A phenylalanine on a helix, with lysines to one side and a long acidic stretch nearby, is the landmark of this site on an HMA domain-containing protein. The binder was an antibody Fv, and each variant was made from, and compared with, the best design so far. No experiment stands behind the structures or binding outcomes here; all are predictions.

Target sequence: METKELKFKTNINCSGCVSKVKPFLDKLEGLEAWEVDTENPDKVLSVKISQATDEEIIDTIEEVGFEAELIKE

Starting design: VH: QVQLVQSGAEVKKPGSSVKVSCKASGYTSIFVSYSWVRQAPGQGLEYLGYILFLIGDANYNEKFKGRVTITADKSTSTAYMELSSLRSEDTAVYYCARTEILSRYEPGEIVWGQGTMVTVSS VL: DVVMTQSPLSLPVTLGQPASISCRSSQSGSDEVLKRRLNWFQQRPGQSPRRLIYKASRRVSGVPDRFSGSGSGTDFTLKISRVEAEDVGVYYCMQSVQGLMTFGQGTKLEIK

A model of the two together, with the target as the first chain:
Amino acid sequence: METKELKFKTNINCSGCVSKVKPFLDKLEGLEAWEVDTENPDKVLSVKISQATDEEIIDTIEEVGFEAELIKE
Amino acid sequence: QVQLVQSGAEVKKPGSSVKVSCKASGYTSIFVSYSWVRQAPGQGLEYLGYILFLIGDANYNEKFKGRVTITADKSTSTAYMELSSLRSEDTAVYYCARTEILSRYEPGEIVWGQGTMVTVSS
Amino acid sequence: DVVMTQSPLSLPVTLGQPASISCRSSQSGSDEVLKRRLNWFQQRPGQSPRRLIYKASRRVSGVPDRFSGSGSGTDFTLKISRVEAEDVGVYYCMQSVQGLMTFGQGTKLEIK
Repeated sequence: METKELKFKTNINCSGCVSKVKPFLDKLEGLEAWEVDTENPDKVLSVKISQATDEEIIDTIEEVGFEAELIKE
Repeated sequence: QVQLVQSGAEVKKPGSSVKVSCKASGYTSIFVSYSWVRQAPGQGLEYLGYILFLIGDANYNEKFKGRVTITADKSTSTAYMELSSLRSEDTAVYYCARTEILSRYEPGEIVWGQGTMVTVSS
Repeated sequence: DVVMTQSPLSLPVTLGQPASISCRSSQSGSDEVLKRRLNWFQQRPGQSPRRLIYKASRRVSGVPDRFSGSGSGTDFTLKISRVEAEDVGVYYCMQSVQGLMTFGQGTKLEIK
């Protein structure tokens, strides 16, 4: 199984906010692992994906009421 | 196919409250949001807020914060919107709308209720 | 607060002719972000609204291909290549921020 790592700048800024996105990210097929660094100024979401896309991750975050932008190298 | 049926029309006096229900039927997911939108006679669409059905987290348009409460009952597949301290300006058709969060089969689709007329008059 | 400004607010069109509706957002952000959040809705007389376009240019399933959306920056356009009688209604642009939607004033499309 091939996986890829991506990072996103977000506004997910607290443990309660992480709890809100968790069930929706956990539902997303092809998202193998994820973590939010809420202490980072950019509130970085790190993901490991197999079949999910950056668009699907952003859509999920925005549909739950937060914001995400892909961090390009 | 999901259908949304809203509660019936209501006539209310100023200062009272109204609670509109929106019941989903058919095959339903709990990974959904319910939004509430209103439309005064001859006017445009105005957004009230939404609820994430699974976790019960509601978020409101600041204009209505303090007067609107959106809730969910998972056991009956029903969302509710309650608007308090009613004024004549609140006379409108109130719509609920249901969106599946991240649907690969129906991207961008929203299912709407039929609307509920709320009339506020003395 | 995000403000969505539509023009024109009233649009009489001859059957079979093209129609164009403009929408400007007060939201700031990259082109990619603003496009992602931009939607167009149609409300036919006596009916609930329906979404026609999402992410500025993507048609919802079942929407005829005579409807197209485009735009960049804060300026967006809905076009109908050949207006049909069933296209009568009010058209709204909408953008969301953190899940909260903001609609434009609406554009009433009529057959003249």

Binder residues carry HC or LC for the heavy or light chain, and unprefixed residues belong to the target. Numbering runs sequentially along each chain, without an antibody scheme.

The first replacement was HC L102Y in CDR-H3, where leucine lay against L28 and E56 and its backbone hydrogen-bonded to E63. Versus the start, this variant was predicted to be the stronger binder, and it was carried forward. Tyrosine kept those contacts, reached D59 and hydrogen-bonded to E56, so its hydroxyl may have suited the acidic helix. Elsewhere, HC Y50 gained a hydrogen bond to the V64 backbone.

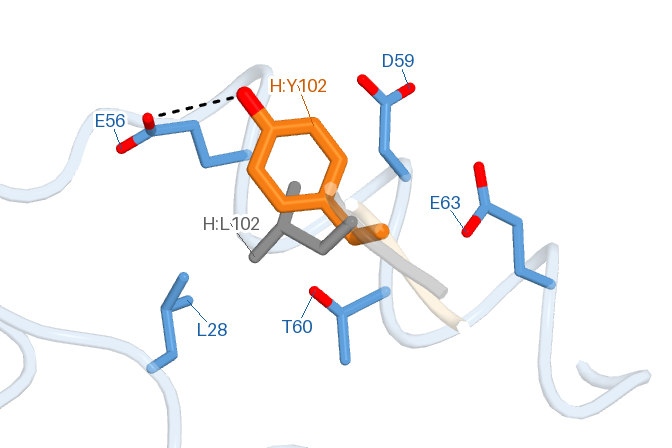
HC L102Y, with the old side chain gray, the new one orange and target residues L28, E56, D59, T60 and E63 blue. Throughout, dashed lines are the polar contacts of just the one model drawn; only those that persist from model to model count as bonds in the text.

LC R37L replaced a CDR-L1 arginine that formed salt bridges with E62 and E67. The computed consequence was weakened binding. Leucine only grazed E62, and the loss of charge pairing probably accounted for the drop.

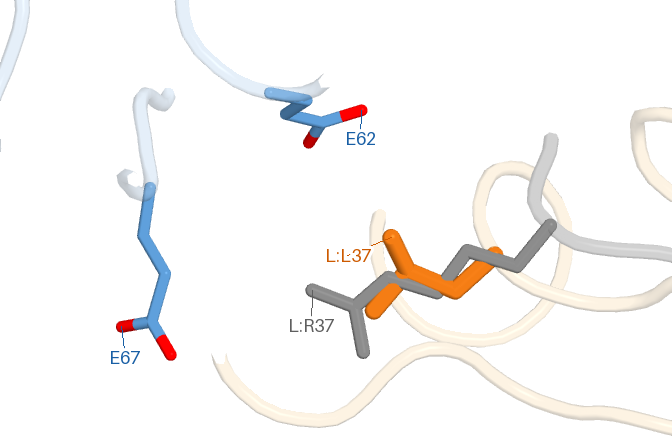
LC R37L beside E62 and E67.

Next came HC Y50H/L54M/D57T with LC R58K. In CDR-H2, the tyrosine had bonded to the V64 backbone, the leucine covered P23 and F24, and the aspartate paired with K20; the CDR-L2 arginine paired with E55. The modelled hold on the target was far looser. LC K58 kept its salt bridge, but HC H50 lost contact, HC M54 left F24 and HC T57 merely brushed K20. That suggested the CDR-H2 replacements were responsible, without singling one out.

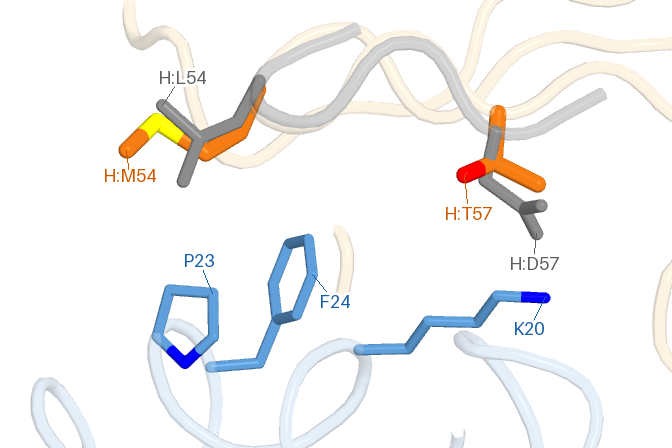
HC L54M/D57T near K20, P23 and F24.

LC R37G removed the side chain bridging to E62 and E67 altogether. What followed was a large predicted impairment. Glycine made no lasting contact, and several heavy-chain polar contacts also disappeared. Like leucine, it lacked the charge, and it may also have loosened the loop.

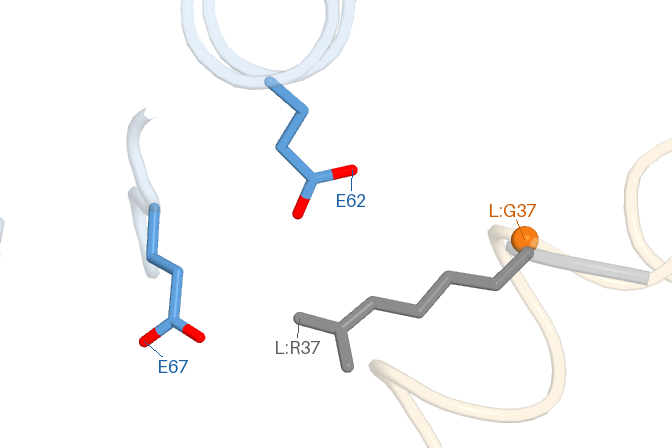
LC R37G with E62 and E67.

HC F31D put aspartate in place of a CDR-H1 ring resting on P23, F24 and K27. In the predictions, this binder performed like the best design so far, which stayed in place. Aspartate gave up P23 and F24 but formed a salt bridge with K27, plausibly an even trade.

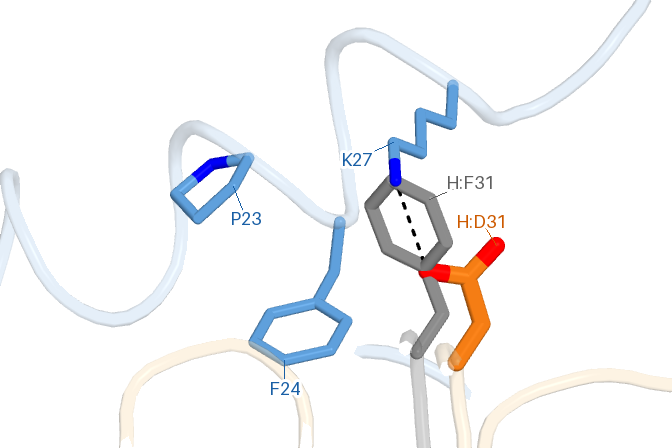
HC F31D beside P23, F24 and K27.

HC F31W/L52I/I101R came with LC R58N. The original heavy-chain residues all touched F24, with HC L52 also meeting V64 and HC I101 meeting E63, while LC R58 paired with E55. The variant was expected to bind far less strongly. HC W31 and HC I52 preserved their contacts, but HC R101 left F24 and bonded to the E63 backbone, and LC N58 lost E55. Either loss could have mattered.

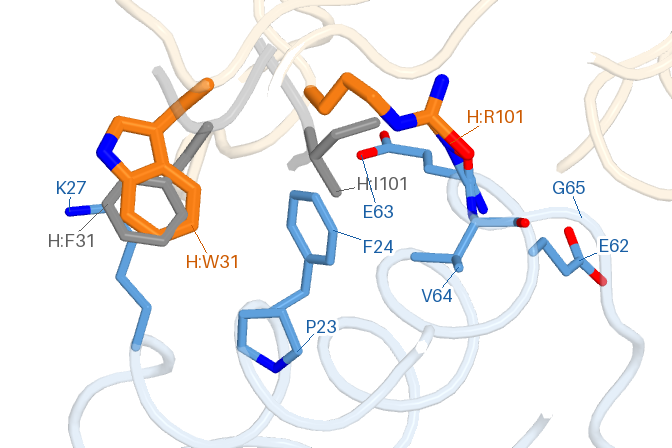
HC F31W/I101R among P23, F24, K27, E63 and V64.

LC R36Y/R37E replaced neighboring arginines that paired with E62, the first also touching I58 and the second bridging to E67. Versus the best design so far, this was predicted to be a much weaker binder. It could not be placed reliably on the target, so its contacts were unknown. Turning a positive patch negative opposite glutamates probably caused repulsion.

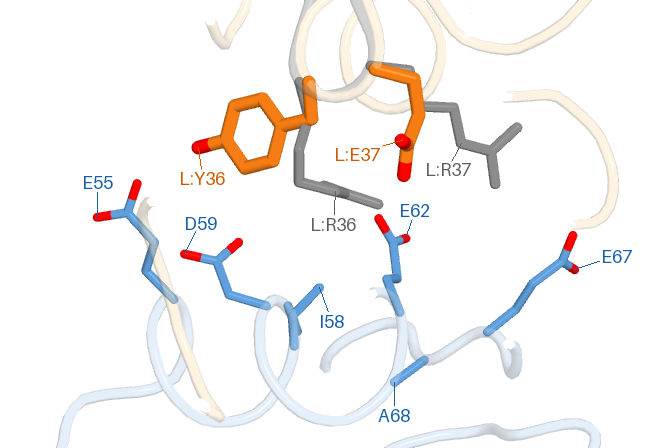
LC R36Y/R37E laid onto the earlier design's pose, near I58, E62 and E67.

HC I55Q/D57Y changed the CDR-H2 residues leaning on K20, including its salt-bridge partner. The modelled consequence was greatly weakened binding. Glutamine bonded to the K20 backbone and touched F24, while tyrosine lay along K20. These contacts apparently could not replace the original charge pairing and nonpolar fit.

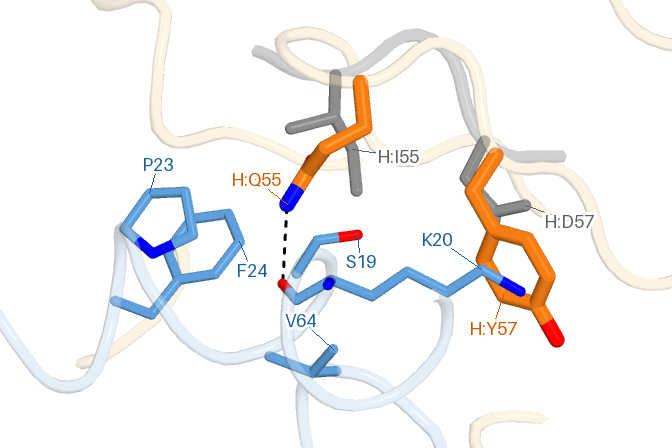
HC I55Q/D57Y around K20, P23 and F24.

HC S29D/F31Y altered a CDR-H1 serine with no stable contact and the ring on P23, F24 and K27. The predicted hold was tighter, and this became the best design so far. Aspartate formed a salt bridge with K27 while tyrosine kept the ring's contacts. The pair may have secured together what HC F31D had only traded, though neither was tested alone.

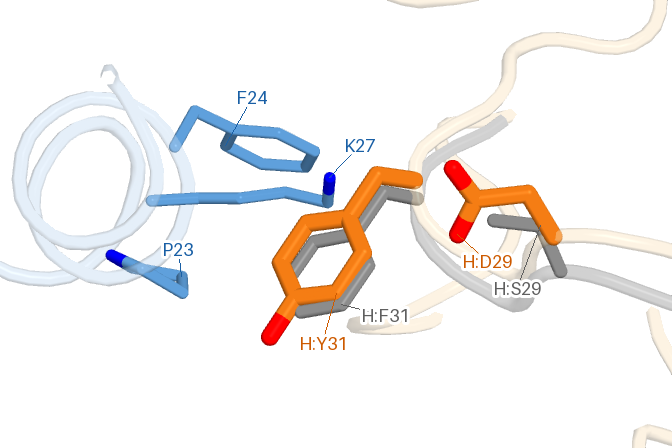
HC S29D/F31Y with P23, F24 and K27.

HC Y102L was then combined with LC Q98E. The tyrosine had touched L28 and bonded to E56, and the CDR-L3 glutamine had met G65 and E67. No net effect on computed binding followed, and neither was kept. Leucine settled against K27, L28 and T60, perhaps offsetting the lost bond. The new glutamate sat near the like-charged E67 at no evident cost.

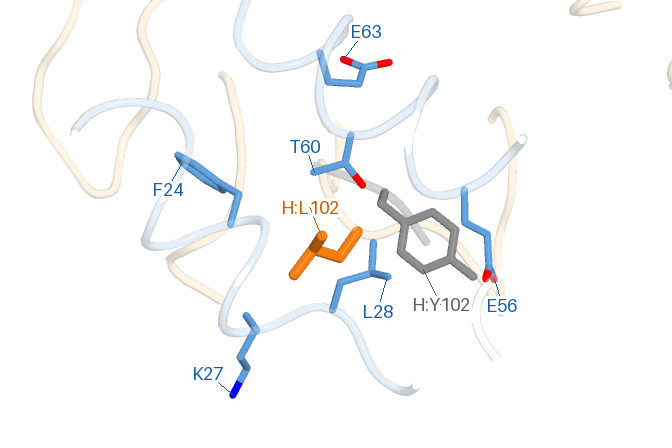
HC Y102L among K27, L28, E56 and T60.

HC Y102L alone removed the same tyrosine from L28 and E56. This binder was predicted to perform like the best design so far, so tyrosine stayed. Leucine now met F24, K27 and T60. Tyrosine's earlier advantage thus seemed to depend on the surrounding sequence, with nonpolar contact an adequate substitute here.

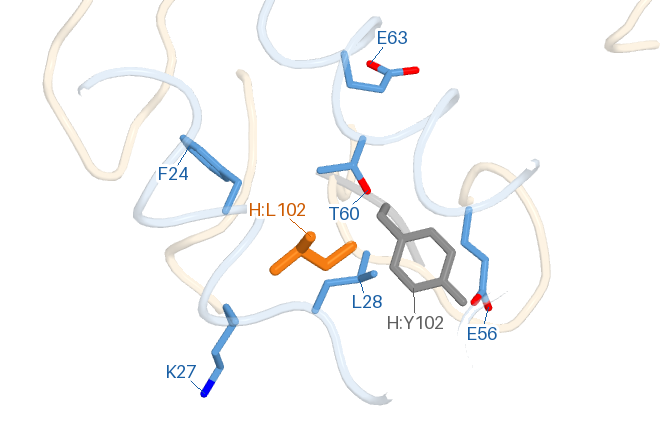
HC Y102L with F24, K27, L28, E56 and T60.

HC L52W/L54Q/R104S came with LC G99R. The leucines had covered F24 and, between them, V64 and P23. HC R104 had engaged E56 and the E29 backbone, and the glycine had skimmed E62 and G65. In the model, the variant seemed to bind far less strongly. No trustworthy arrangement emerged, leaving crowding, lost nonpolar contact and lost charge pairing as possible causes.

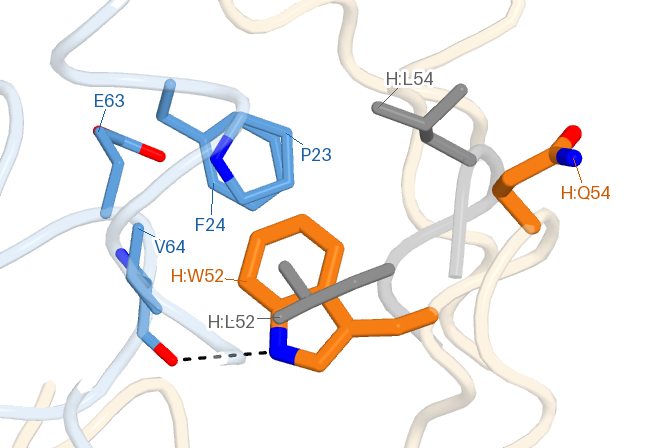
HC L52W/L54Q near P23, F24, E63 and V64.

In HC Y34F/Y102L/E106G with LC M101W, only HC Y102 had been in steady contact, at L28 and E56. Versus the best design so far, this was computed to be the stronger binder, and all four replacements were carried forward. Leucine met K27 and T60, the other three still made no steady contact, and LC Q98 gained a hydrogen bond to E67 as HC Y50 lost its bond to V64. The contacts did not explain the gain. Since HC Y102L alone was neutral, an indirect effect on loop shape was plausible.

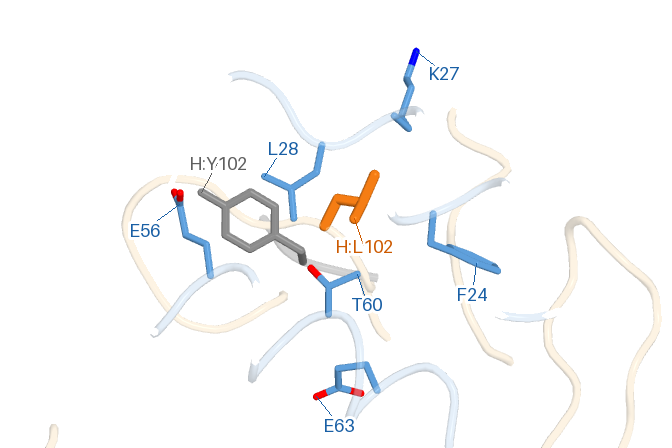
HC Y102L beside K27, L28, E56 and T60.

HC Y31F/R104Y was joined by LC K55R/R58N. HC Y31 had rested on F24 and K27, HC R104 paired with E56, LC K55 with E55 and D59, and LC R58 with E55. The expected hold was looser. HC F31 and LC R55 kept their contacts, but HC Y104 moved to L28 and E29, and LC N58 let go. The missing salt bridges to E55 and E56 were the likely cost.

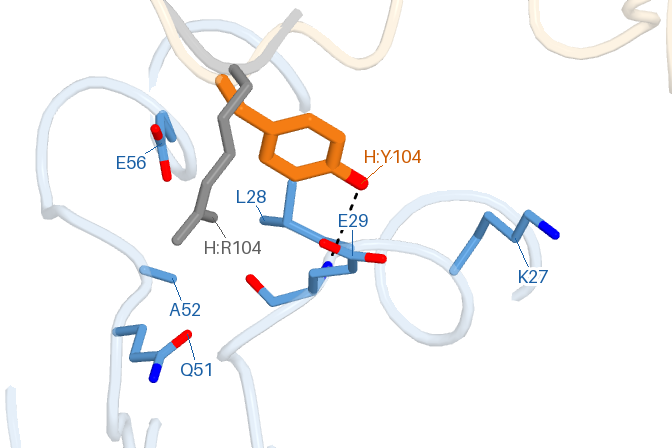
HC R104Y near L28, E29 and E56.

HC Y31W with LC R36Y changed the ring on F24 and K27 and an arginine that touched I58, paired with E62 and bonded to the A68 backbone. The predicted consequence was weakened binding. Tryptophan added P23, and tyrosine hydrogen-bonded to D59 and the E55 backbone. These gains probably failed to repay the lost salt bridge, although the replacements were not separated.

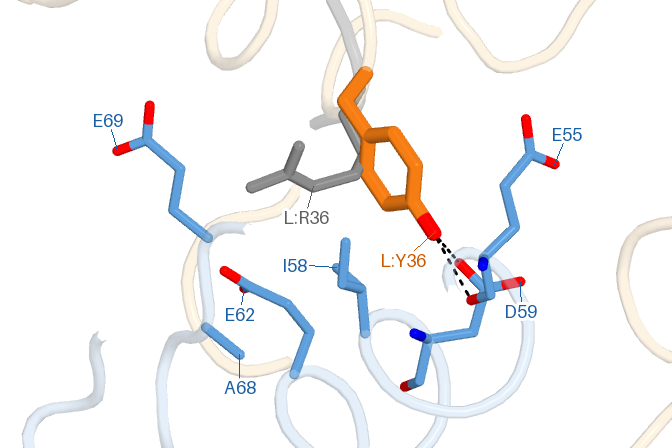
LC R36Y among E55, I58, D59, E62 and A68.

HC L102F with LC R58K replaced the leucine on K27 and T60 and the arginine paired with E55. No net change in modelled binding followed, and the variant was not adopted. Phenylalanine added F24 and L28, while lysine kept the salt bridge, suggesting that both positions tolerated similar chemistry.

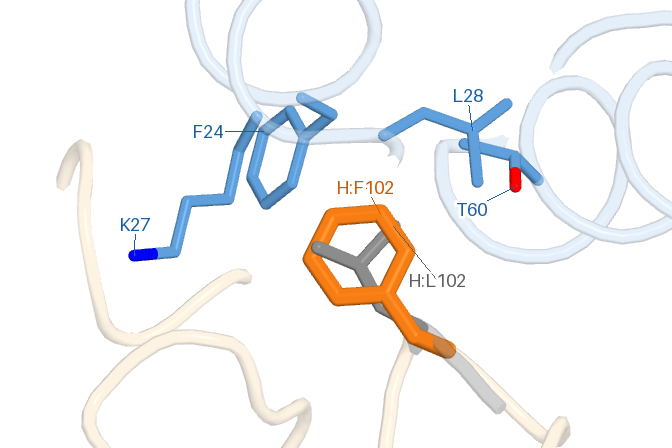
HC L102F with F24, K27, L28 and T60.

The best design overall carried HC S29D/F31Y/Y34F/E106G and LC M101W, with HC L102 back as it began. Its predicted binding was far better than the start's, and its interface was modelled with confidence.

Final design: VH: QVQLVQSGAEVKKPGSSVKVSCKASGYTDIYVSFSWVRQAPGQGLEYLGYILFLIGDANYNEKFKGRVTITADKSTSTAYMELSSLRSEDTAVYYCARTEILSRYGPGEIVWGQGTMVTVSS VL: DVVMTQSPLSLPVTLGQPASISCRSSQSGSDEVLKRRLNWFQQRPGQSPRRLIYKASRRVSGVPDRFSGSGSGTDFTLKISRVEAEDVGVYYCMQSVQGLWTFGQGTKLEIK

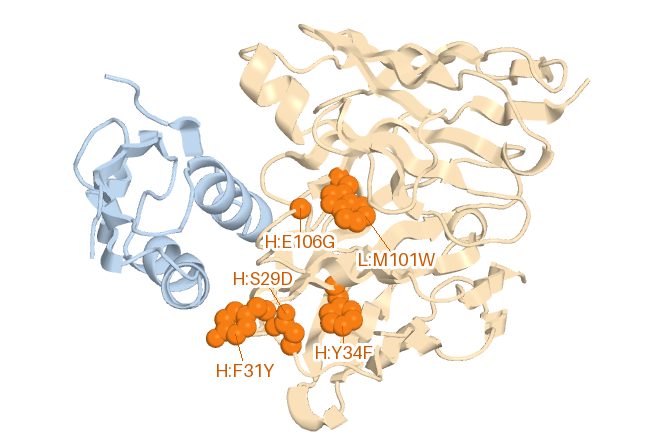
The whole final complex, with the target pale blue, the binder pale orange and side chains that differ from the start as orange spheres.

For this target, the predictions favored positive charge facing the acidic stretch from E55 to E67. The clearest case was arginine at LC 37, with combined replacements pointing the same way for LC 36, LC 58 and HC 104; LC 55 was positive throughout. Around P23, F24 and V64 they favored nonpolar side chains at HC 52, HC 54 and HC 101, and at K20 the pairing of HC I55 with HC D57, again on grouped evidence. K27 was best served by aspartate at HC 29 alongside tyrosine at HC 31, while HC 102 accepted leucine or an aromatic ring. The changes to avoid, by these predictions, were removing or reversing the positive charges, making the aliphatic residues around F24 polar, and giving up a salt bridge for extra neutral contacts.